# Changes to a minibinder against D-aminoacyl-tRNA deacylase

The target is D-aminoacyl-tRNA deacylase.

Target sequence: MKAVIQRVSEARVEVDGSTVGAIGRGILVLLGVEKGDTERDAAWLAEKMAGLRIFEDDAGKMNLSVREVEGSILAVSQFTLAGNCAKGRRPSFDTAAPPDEGKRLYDRFVDLIRETGIPTATGIFQADMKVHLVNDGPVTFILDTKSRSSST

Starting binder sequence: GEEVDEILASAFEPVPLNDPKYAGIRVFQSEAEGKLYRLASFMVKGKLYYILGSVSDFDLDEVAAEYDRLR

All structures and outcomes here are computed predictions, and none has been measured.

## Design 1: A11F

A11F leaves predicted binding about the same. Ala11, in the binder's first helix, rests against target Asn84 and Cys85. Phenylalanine keeps Cys85 and reaches target Val4, Leu81 and Ile142, but binder Phe12 loses its own contact with Leu81. The larger ring may simply trade one set of contacts for another. The starting design remains the running best.

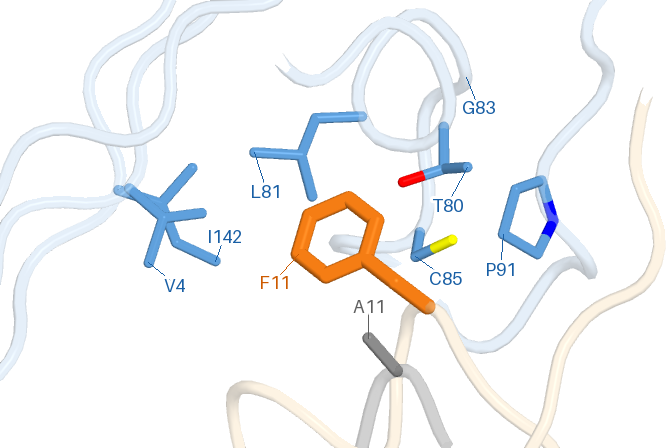
A11F, with the old side chain in gray, the new one in orange, and target residues including Leu81, Cys85 and Ile142 in blue. Here and below, any dashes link polar atoms that lie close in one sampled model; the description keeps to bonds found in a majority of the models.

## Design 2: E33R

E33R is predicted to impair binding. Binder Glu33 sits in a loop that only grazes target Phe79, Asp94 and Ala96. Arginine might seem a natural partner for that aspartate, but the variant cannot be placed reliably, and the faint original contacts do not explain the loss.

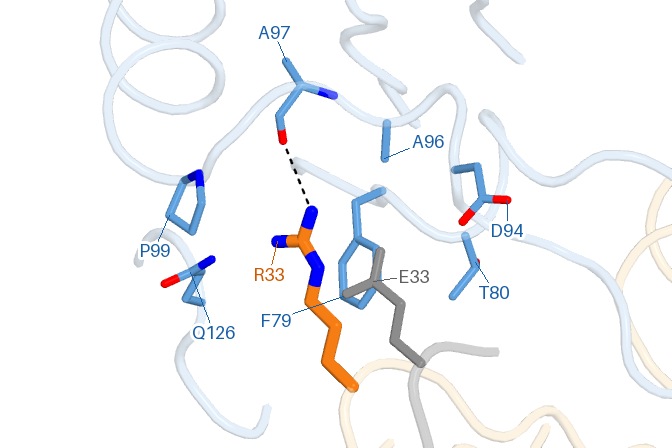
E33R near target Phe79, Asp94 and Ala96.

## Design 3: K47L + Y50V

K47L + Y50V comes out behind in the prediction. Both positions lie on the binder's third strand, which pairs with a target strand. Lys47 leans on target Val134, while Tyr50 covers target Leu133 and Asn135 and makes a backbone hydrogen bond to Leu133. Shorter side chains may cover this surface less well, though the new arrangement is uncertain and neither change is tested alone.

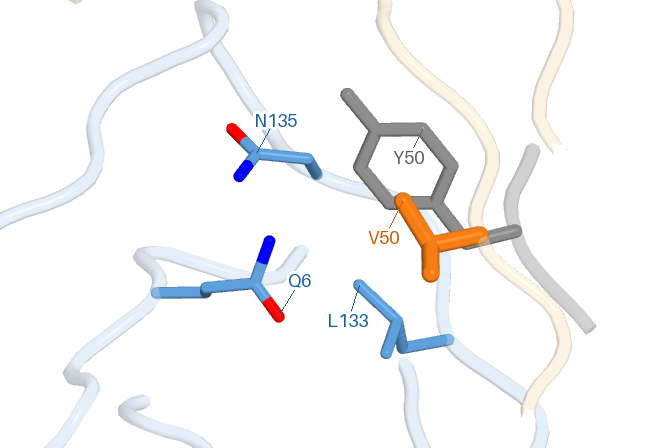
Y50V beside target Gln6, Leu133 and Asn135.

## Design 4: E33P + K47R

With E33P + K47R, the modelled interaction gets much weaker, and no dependable placement emerges. Arginine preserves the charge of binder Lys47 beside target Val134, whereas proline restricts the backbone of the loop near target Phe79. Proline is chemically the more drastic change, but either could be responsible.

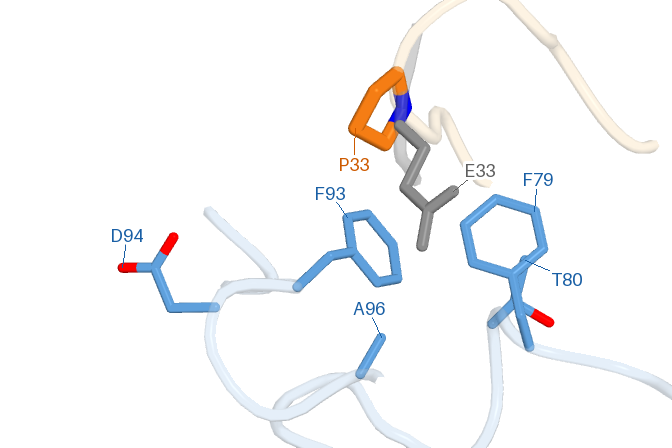
E33P near target Phe79, Phe93 and Asp94.

## Design 5: E62Q

The modelled interface deteriorates with E62Q. Glu62, in the binder's second helix, forms a salt bridge with target Lys130. Glutamine is similar in size but neutral, so the lost attraction is a likely cause, although the variant's own contacts are too uncertain to read.

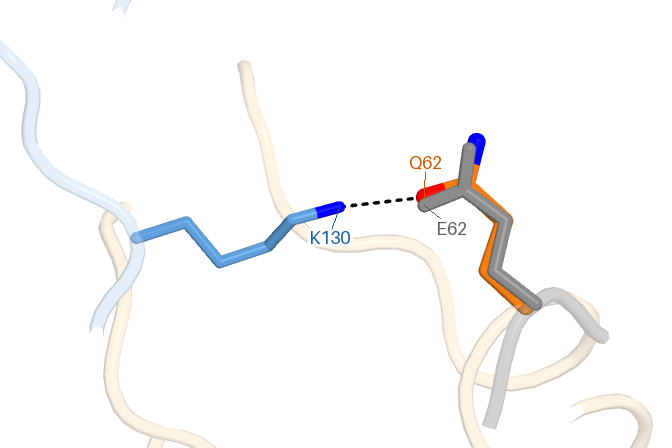
E62Q opposite target Lys130.

## Design 6: D57V

D57V is predicted to improve binding greatly. Binder Asp57, in the loop after the third strand, makes a backbone hydrogen bond to target Lys130 but holds a negative charge close to target Asp128. Valine lies against Asp128 without that repulsion. Binder Ser54 and Ser56 now hydrogen-bond to Asp128, while binder Lys35 loses its salt bridge to it. Removing the like charge plausibly lets the loop settle around this acidic residue. This design becomes the running best.

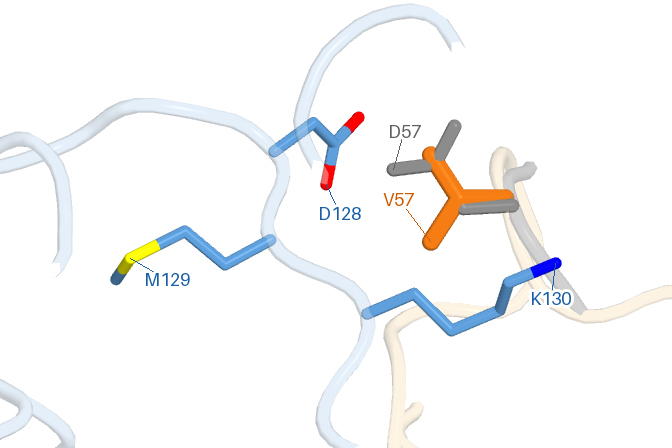
D57V beside target Asp128, Met129 and Lys130.

## Design 7: E33R

Added to D57V, E33R comes out far behind in the prediction. Binder Glu33 skims target Phe79 and Ala96, and arginine makes fuller contact with Phe79. That gain does not account for the outcome, and it shows that a closer contact need not mean a better design.

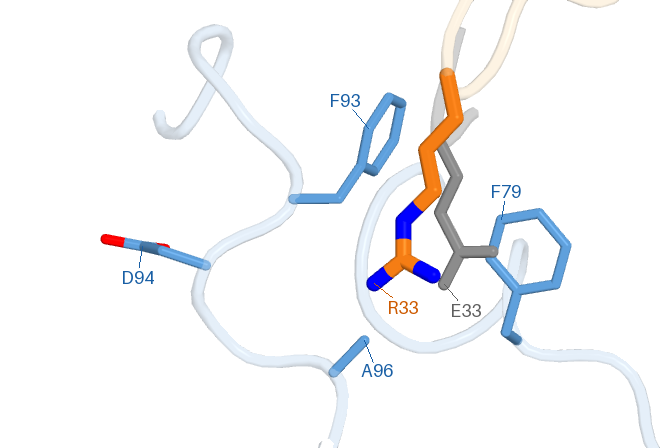
E33R with target Phe79, Phe93, Asp94 and Ala96.

## Design 8: G53M

G53M makes the modelled interaction much weaker. Gly53, on the binder's third strand, just brushes target Met129. Methionine reaches target Lys130, but binder Ile51 loses contact with that lysine and binder Ser56 loses its hydrogen bond to target Asp128. Binder Arg69 also ends up near the like charge of target Arg12. A side chain here seems to push its neighbours out of place.

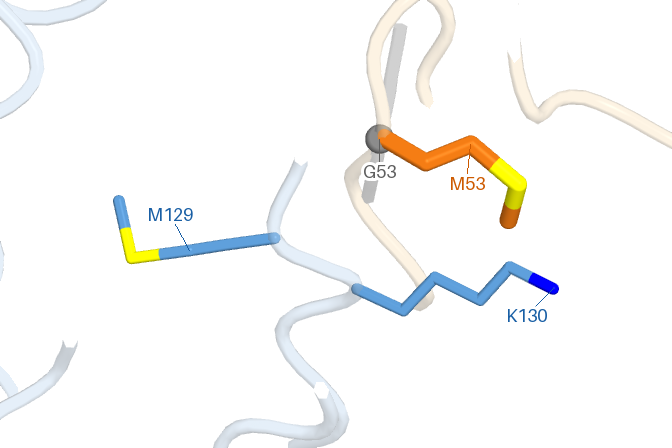
G53M next to target Met129 and Lys130.

## Design 9: D5S + L8K + L48V

D5S + L8K + L48V is predicted to impair binding severely. In the running best, binder Asp5 touches target Thr140, and Leu8 in the first helix touches target Leu81. Neither replacement holds a steady contact. Binder Val48 retains the backbone pairing with target Asn135 but loses a further hydrogen bond to it. The binder shifts, separating its Ile7 from Thr140 and its Ala11 from target Cys85. A charged lysine probably suits nonpolar Leu81 poorly, though the three effects cannot be separated.

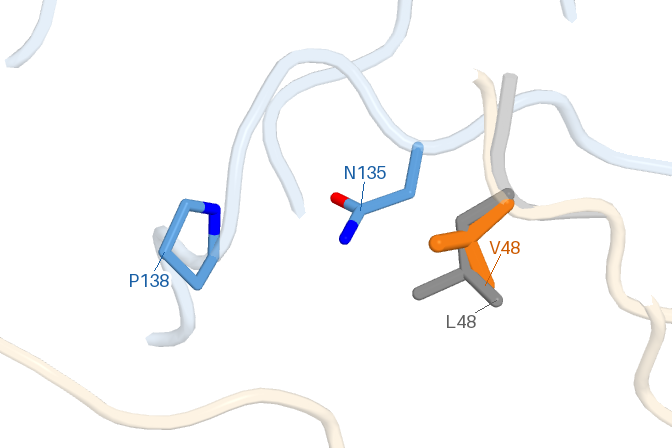
L48V beside target Asn135 and Pro138.

## Design 10: E2A + E33R + F58V

The modelled interface improves with E2A + E33R + F58V. All three are binder loop positions with little direct contact. Position 2 has no steady partner before or after, Arg33 grazes target Ala96, and Val58 comes just within reach of target Lys130. Elsewhere, binder Leu8 meets target Cys85, and binder Lys35 regains its salt bridge with target Asp128. Since E33R alone is unfavorable, the other changes may outweigh it, perhaps indirectly. All three pass into the running best.

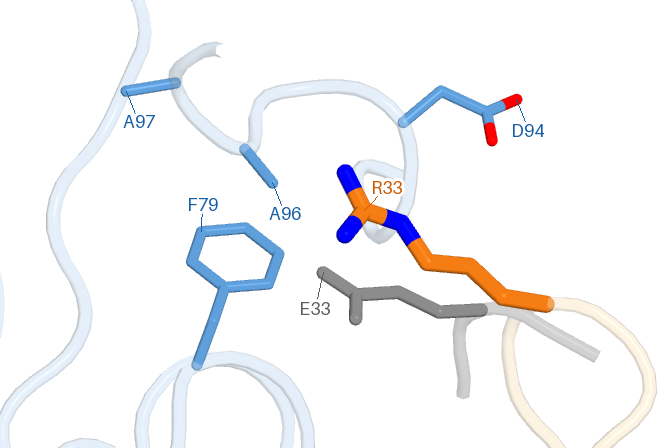
E33R near target Phe79, Ala96 and Ala97.

## Design 11: I7Q + A11T + Y37H

I7Q + A11T + Y37H falls far behind in the prediction. Ile7, in the binder's first helix, fits against target Thr140 and Ile142, which glutamine hardly reaches. On the binder's second strand, His37 keeps the tyrosine's contact with target Thr80 but loses Leu81. Binder Thr11 adds hydrogen bonds to the backbone of target Asn84 and Cys85. Taken together, the new polar bonds apparently fail to repay the lost nonpolar packing and the lost salt bridge from binder Lys35.

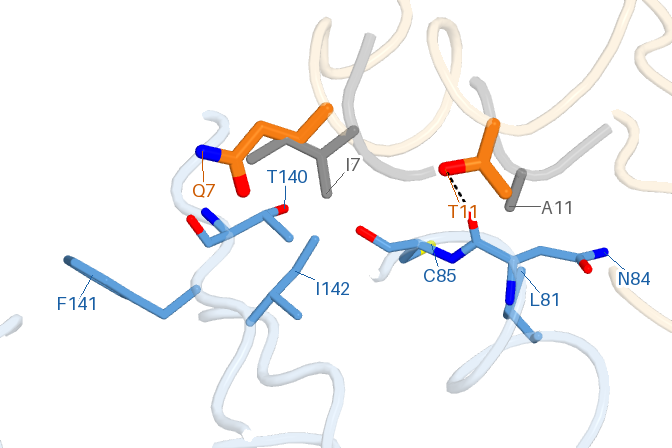
A11T and I7Q with target Asn84, Cys85, Thr140 and Ile142.

## Design 12: G53L

Under G53L, the modelled interface deteriorates sharply, leaving the binder without a reliable position. Glycine lets the third strand pass target Met129 with no side chain to accommodate. As with methionine, the likely problem is too little room for a bulky residue.

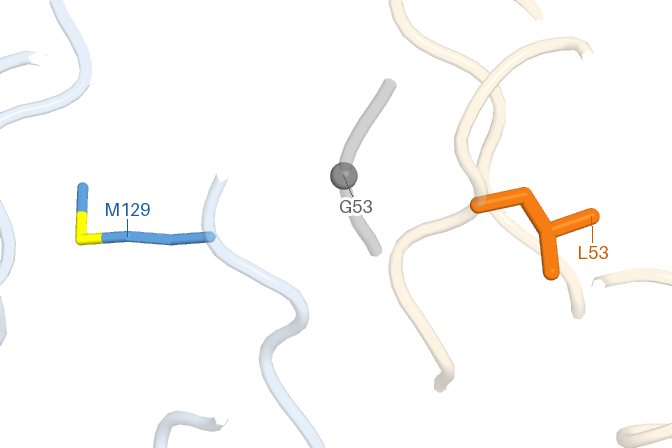
G53L laid onto the earlier design's pose, beside target Met129.

## Design 13: I51S

I51S is predicted to impair binding greatly. Binder Ile51 lies across target Lys130 and His132 in the middle of the strand pairing. The variant's placement is unresolved, but serine would offer much less nonpolar surface, and it favors strand structure less than the branched isoleucine does.

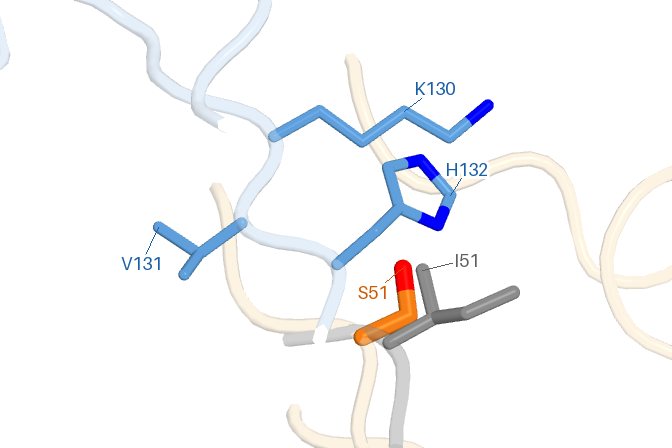
I51S opposite target Lys130, Val131 and His132.

## Design 14: F12H + G53A

The modelled interaction gets far weaker with F12H + G53A, and the new contacts cannot be assigned. Binder Phe12, in the loop after the first helix, rests on target Leu81, for which histidine is a more polar partner. Alanine adds a methyl group at binder position 53, where larger side chains fare badly. Either change could do the damage.

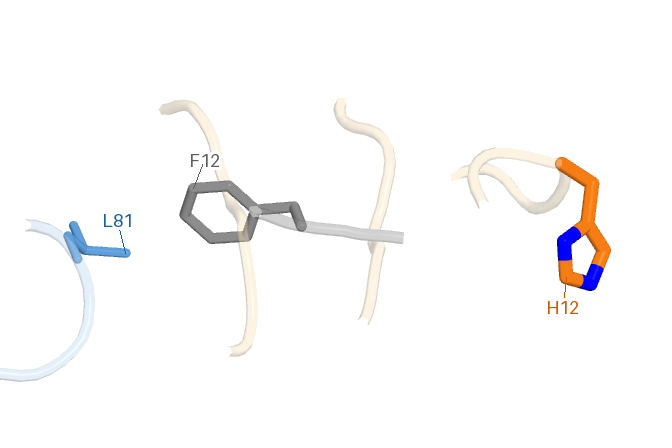
F12H laid onto the earlier design's pose, beside target Leu81.

## Design 15: L52S

L52S comes out far behind in the prediction. Leu52, on the binder's third strand, nestles against target Leu30 and Leu81 while its backbone bonds to target Val131. Serine keeps the backbone bond but loses both leucines, and binder Leu8 and Ala11 come away from target Cys85. Strand pairing alone appears insufficient without this hydrophobic anchor.

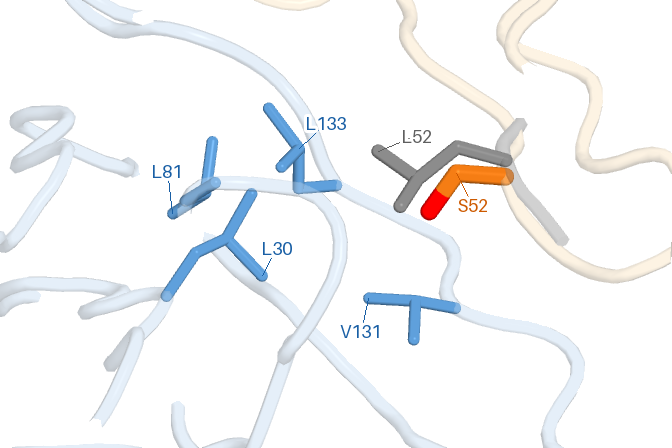
L52S among target Leu30, Leu81, Val131 and Leu133.

## Design 16: R33E + Y50N

R33E + Y50N comes out ahead in the prediction. Where binder Arg33 only skims target Ala96, the restored glutamate lies against target Phe93. Binder Asn50 keeps both the backbone bond and the packing with target Leu133, but gives up the tyrosine's contact with Asn135. Binder Asp5 gains hydrogen bonds to target Gln6 and Thr140, and a contact with Pro138.

The smaller residue at position 50 may make room for Asp5, but undoing the arginine could also explain the improvement. Both changes are carried into the running best.

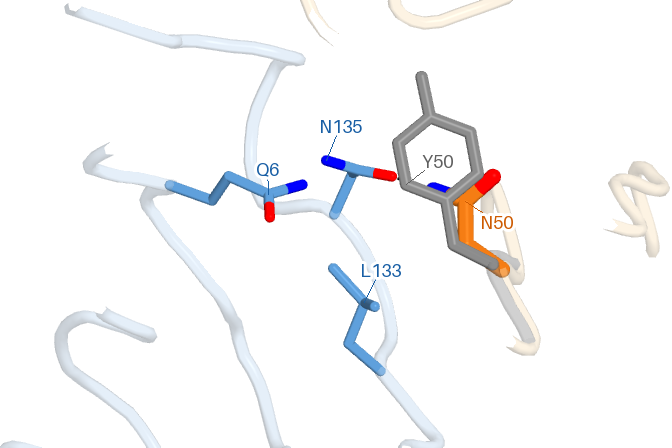
Y50N beside target Gln6, Leu133 and Asn135.

## Design 17: L8N + V57Y

With L8N + V57Y, the modelled interface deteriorates severely. Binder Leu8 lightly contacts target Gln6, Leu30 and Cys85, whereas asparagine finds no steady partner. Binder Tyr57 stays against target Asp128 and hydrogen-bonds to target Asp16, but loses the valine's contact with Lys130. The binder shifts, and its Asp5 loses the bonds to target Gln6 and Thr140. That disruption, from either change, probably outweighs the new bond.

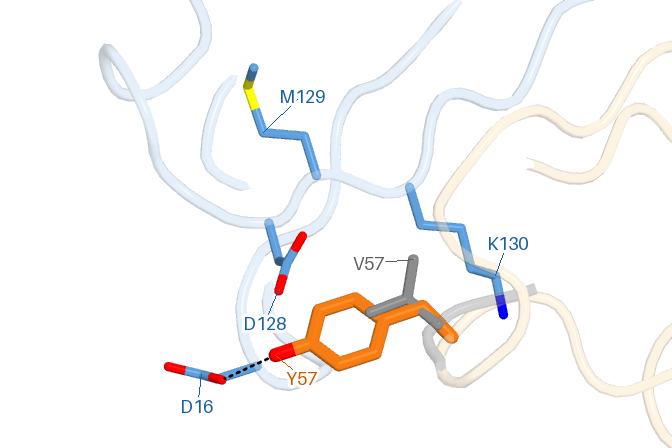
V57Y with target Asp16, Asp128 and Lys130.

## Design 18: S30N + Y49V + S54K

S30N + Y49V + S54K is predicted to impair binding heavily. Ser30, on the binder's first strand, hydrogen-bonds to target Asn84. On its third strand, Tyr49 covers target Val134 and Ser54 hydrogen-bonds to target Asp128. No trustworthy arrangement is found for the variant. Longer residues may not fit where the serines do, even a lysine facing an aspartate, and valine offers less surface than tyrosine. The share of each change is unknown.

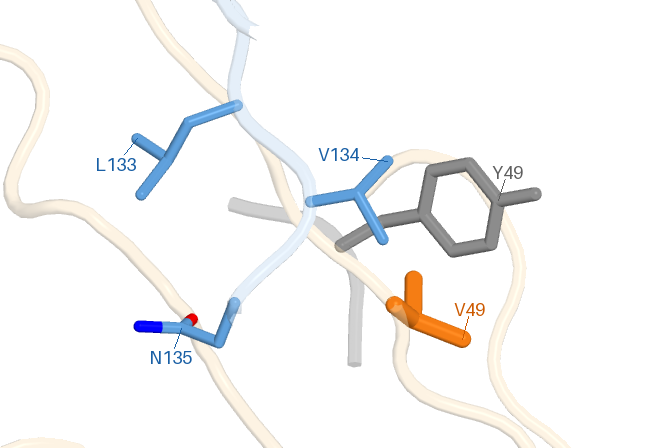
Y49V laid onto the earlier design's pose, with target Leu133, Val134 and Asn135.

## Design 19: L48V + V57W

L48V + V57W makes the modelled interaction weaker. Binder Val48 still pairs with target Asn135 but no longer reaches Pro138 as leucine does. Binder Trp57 keeps target Asp128 and exchanges Lys130 for Asp16, while binder Ser56 loses its hydrogen bond to Asp128. One side chain may be too short and the other too bulky, though neither is tested alone.

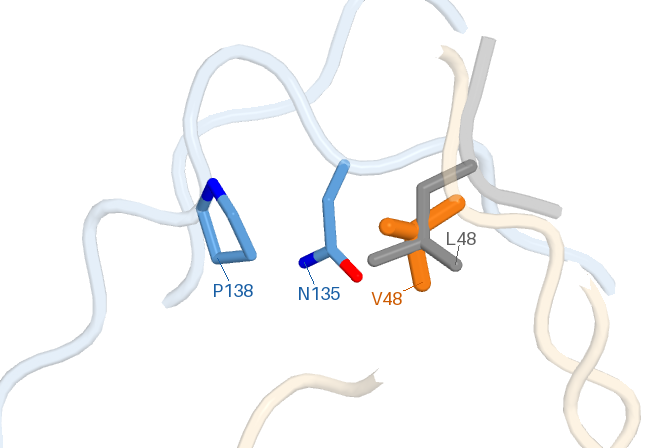
L48V next to target Asn135 and Pro138.

## The final design: E2A + Y50N + D57V + F58V

Design 16 is the overall best and comes out far ahead of the start in the prediction. It carries E2A + Y50N + D57V + F58V, with position 33 back at its original glutamate.

Final binder sequence: GAEVDEILASAFEPVPLNDPKYAGIRVFQSEAEGKLYRLASFMVKGKLYNILGSVSVVDLDEVAAEYDRLR

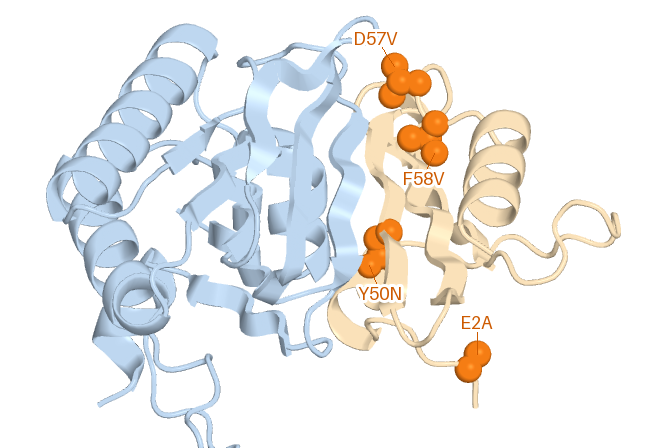
The final complex, with the target in pale blue, the binder in pale orange, and side chains that differ from the start as orange spheres.

## What this target wants from a binder

The predictions favor a binder strand whose backbone at positions 48, 50 and 52 pairs with target Asn135, Leu133 and Val131, supported by hydrophobic side chains. The clearest cases are binder Ile51, over target Lys130 and His132, and binder Leu52, as serine at either is very costly. Position 50 accepts asparagine, while position 53 does best as glycine.

Around target Asp128 and Lys130, they favor a compact, uncharged valine at binder position 57, small hydrogen-bonding serines at 54 and 56, and a negative charge at 62. Replacing the aspartate at 57 is the only change that helps when tested alone.

Evidence elsewhere comes mostly from combined changes and is less certain. It favors keeping binder Ile7 against target Thr140 and Ile142, nonpolar Leu8 and Phe12 on the binder near target Leu81, binder Leu48 within reach of target Pro138, and binder Asp5 bonded to target Gln6 and Thr140.

The predictions argue against an acid at binder position 57, bulk at 53, arginine introduced alone at 33, and polar replacements for the hydrophobic anchors, even when the backbone pairing survives.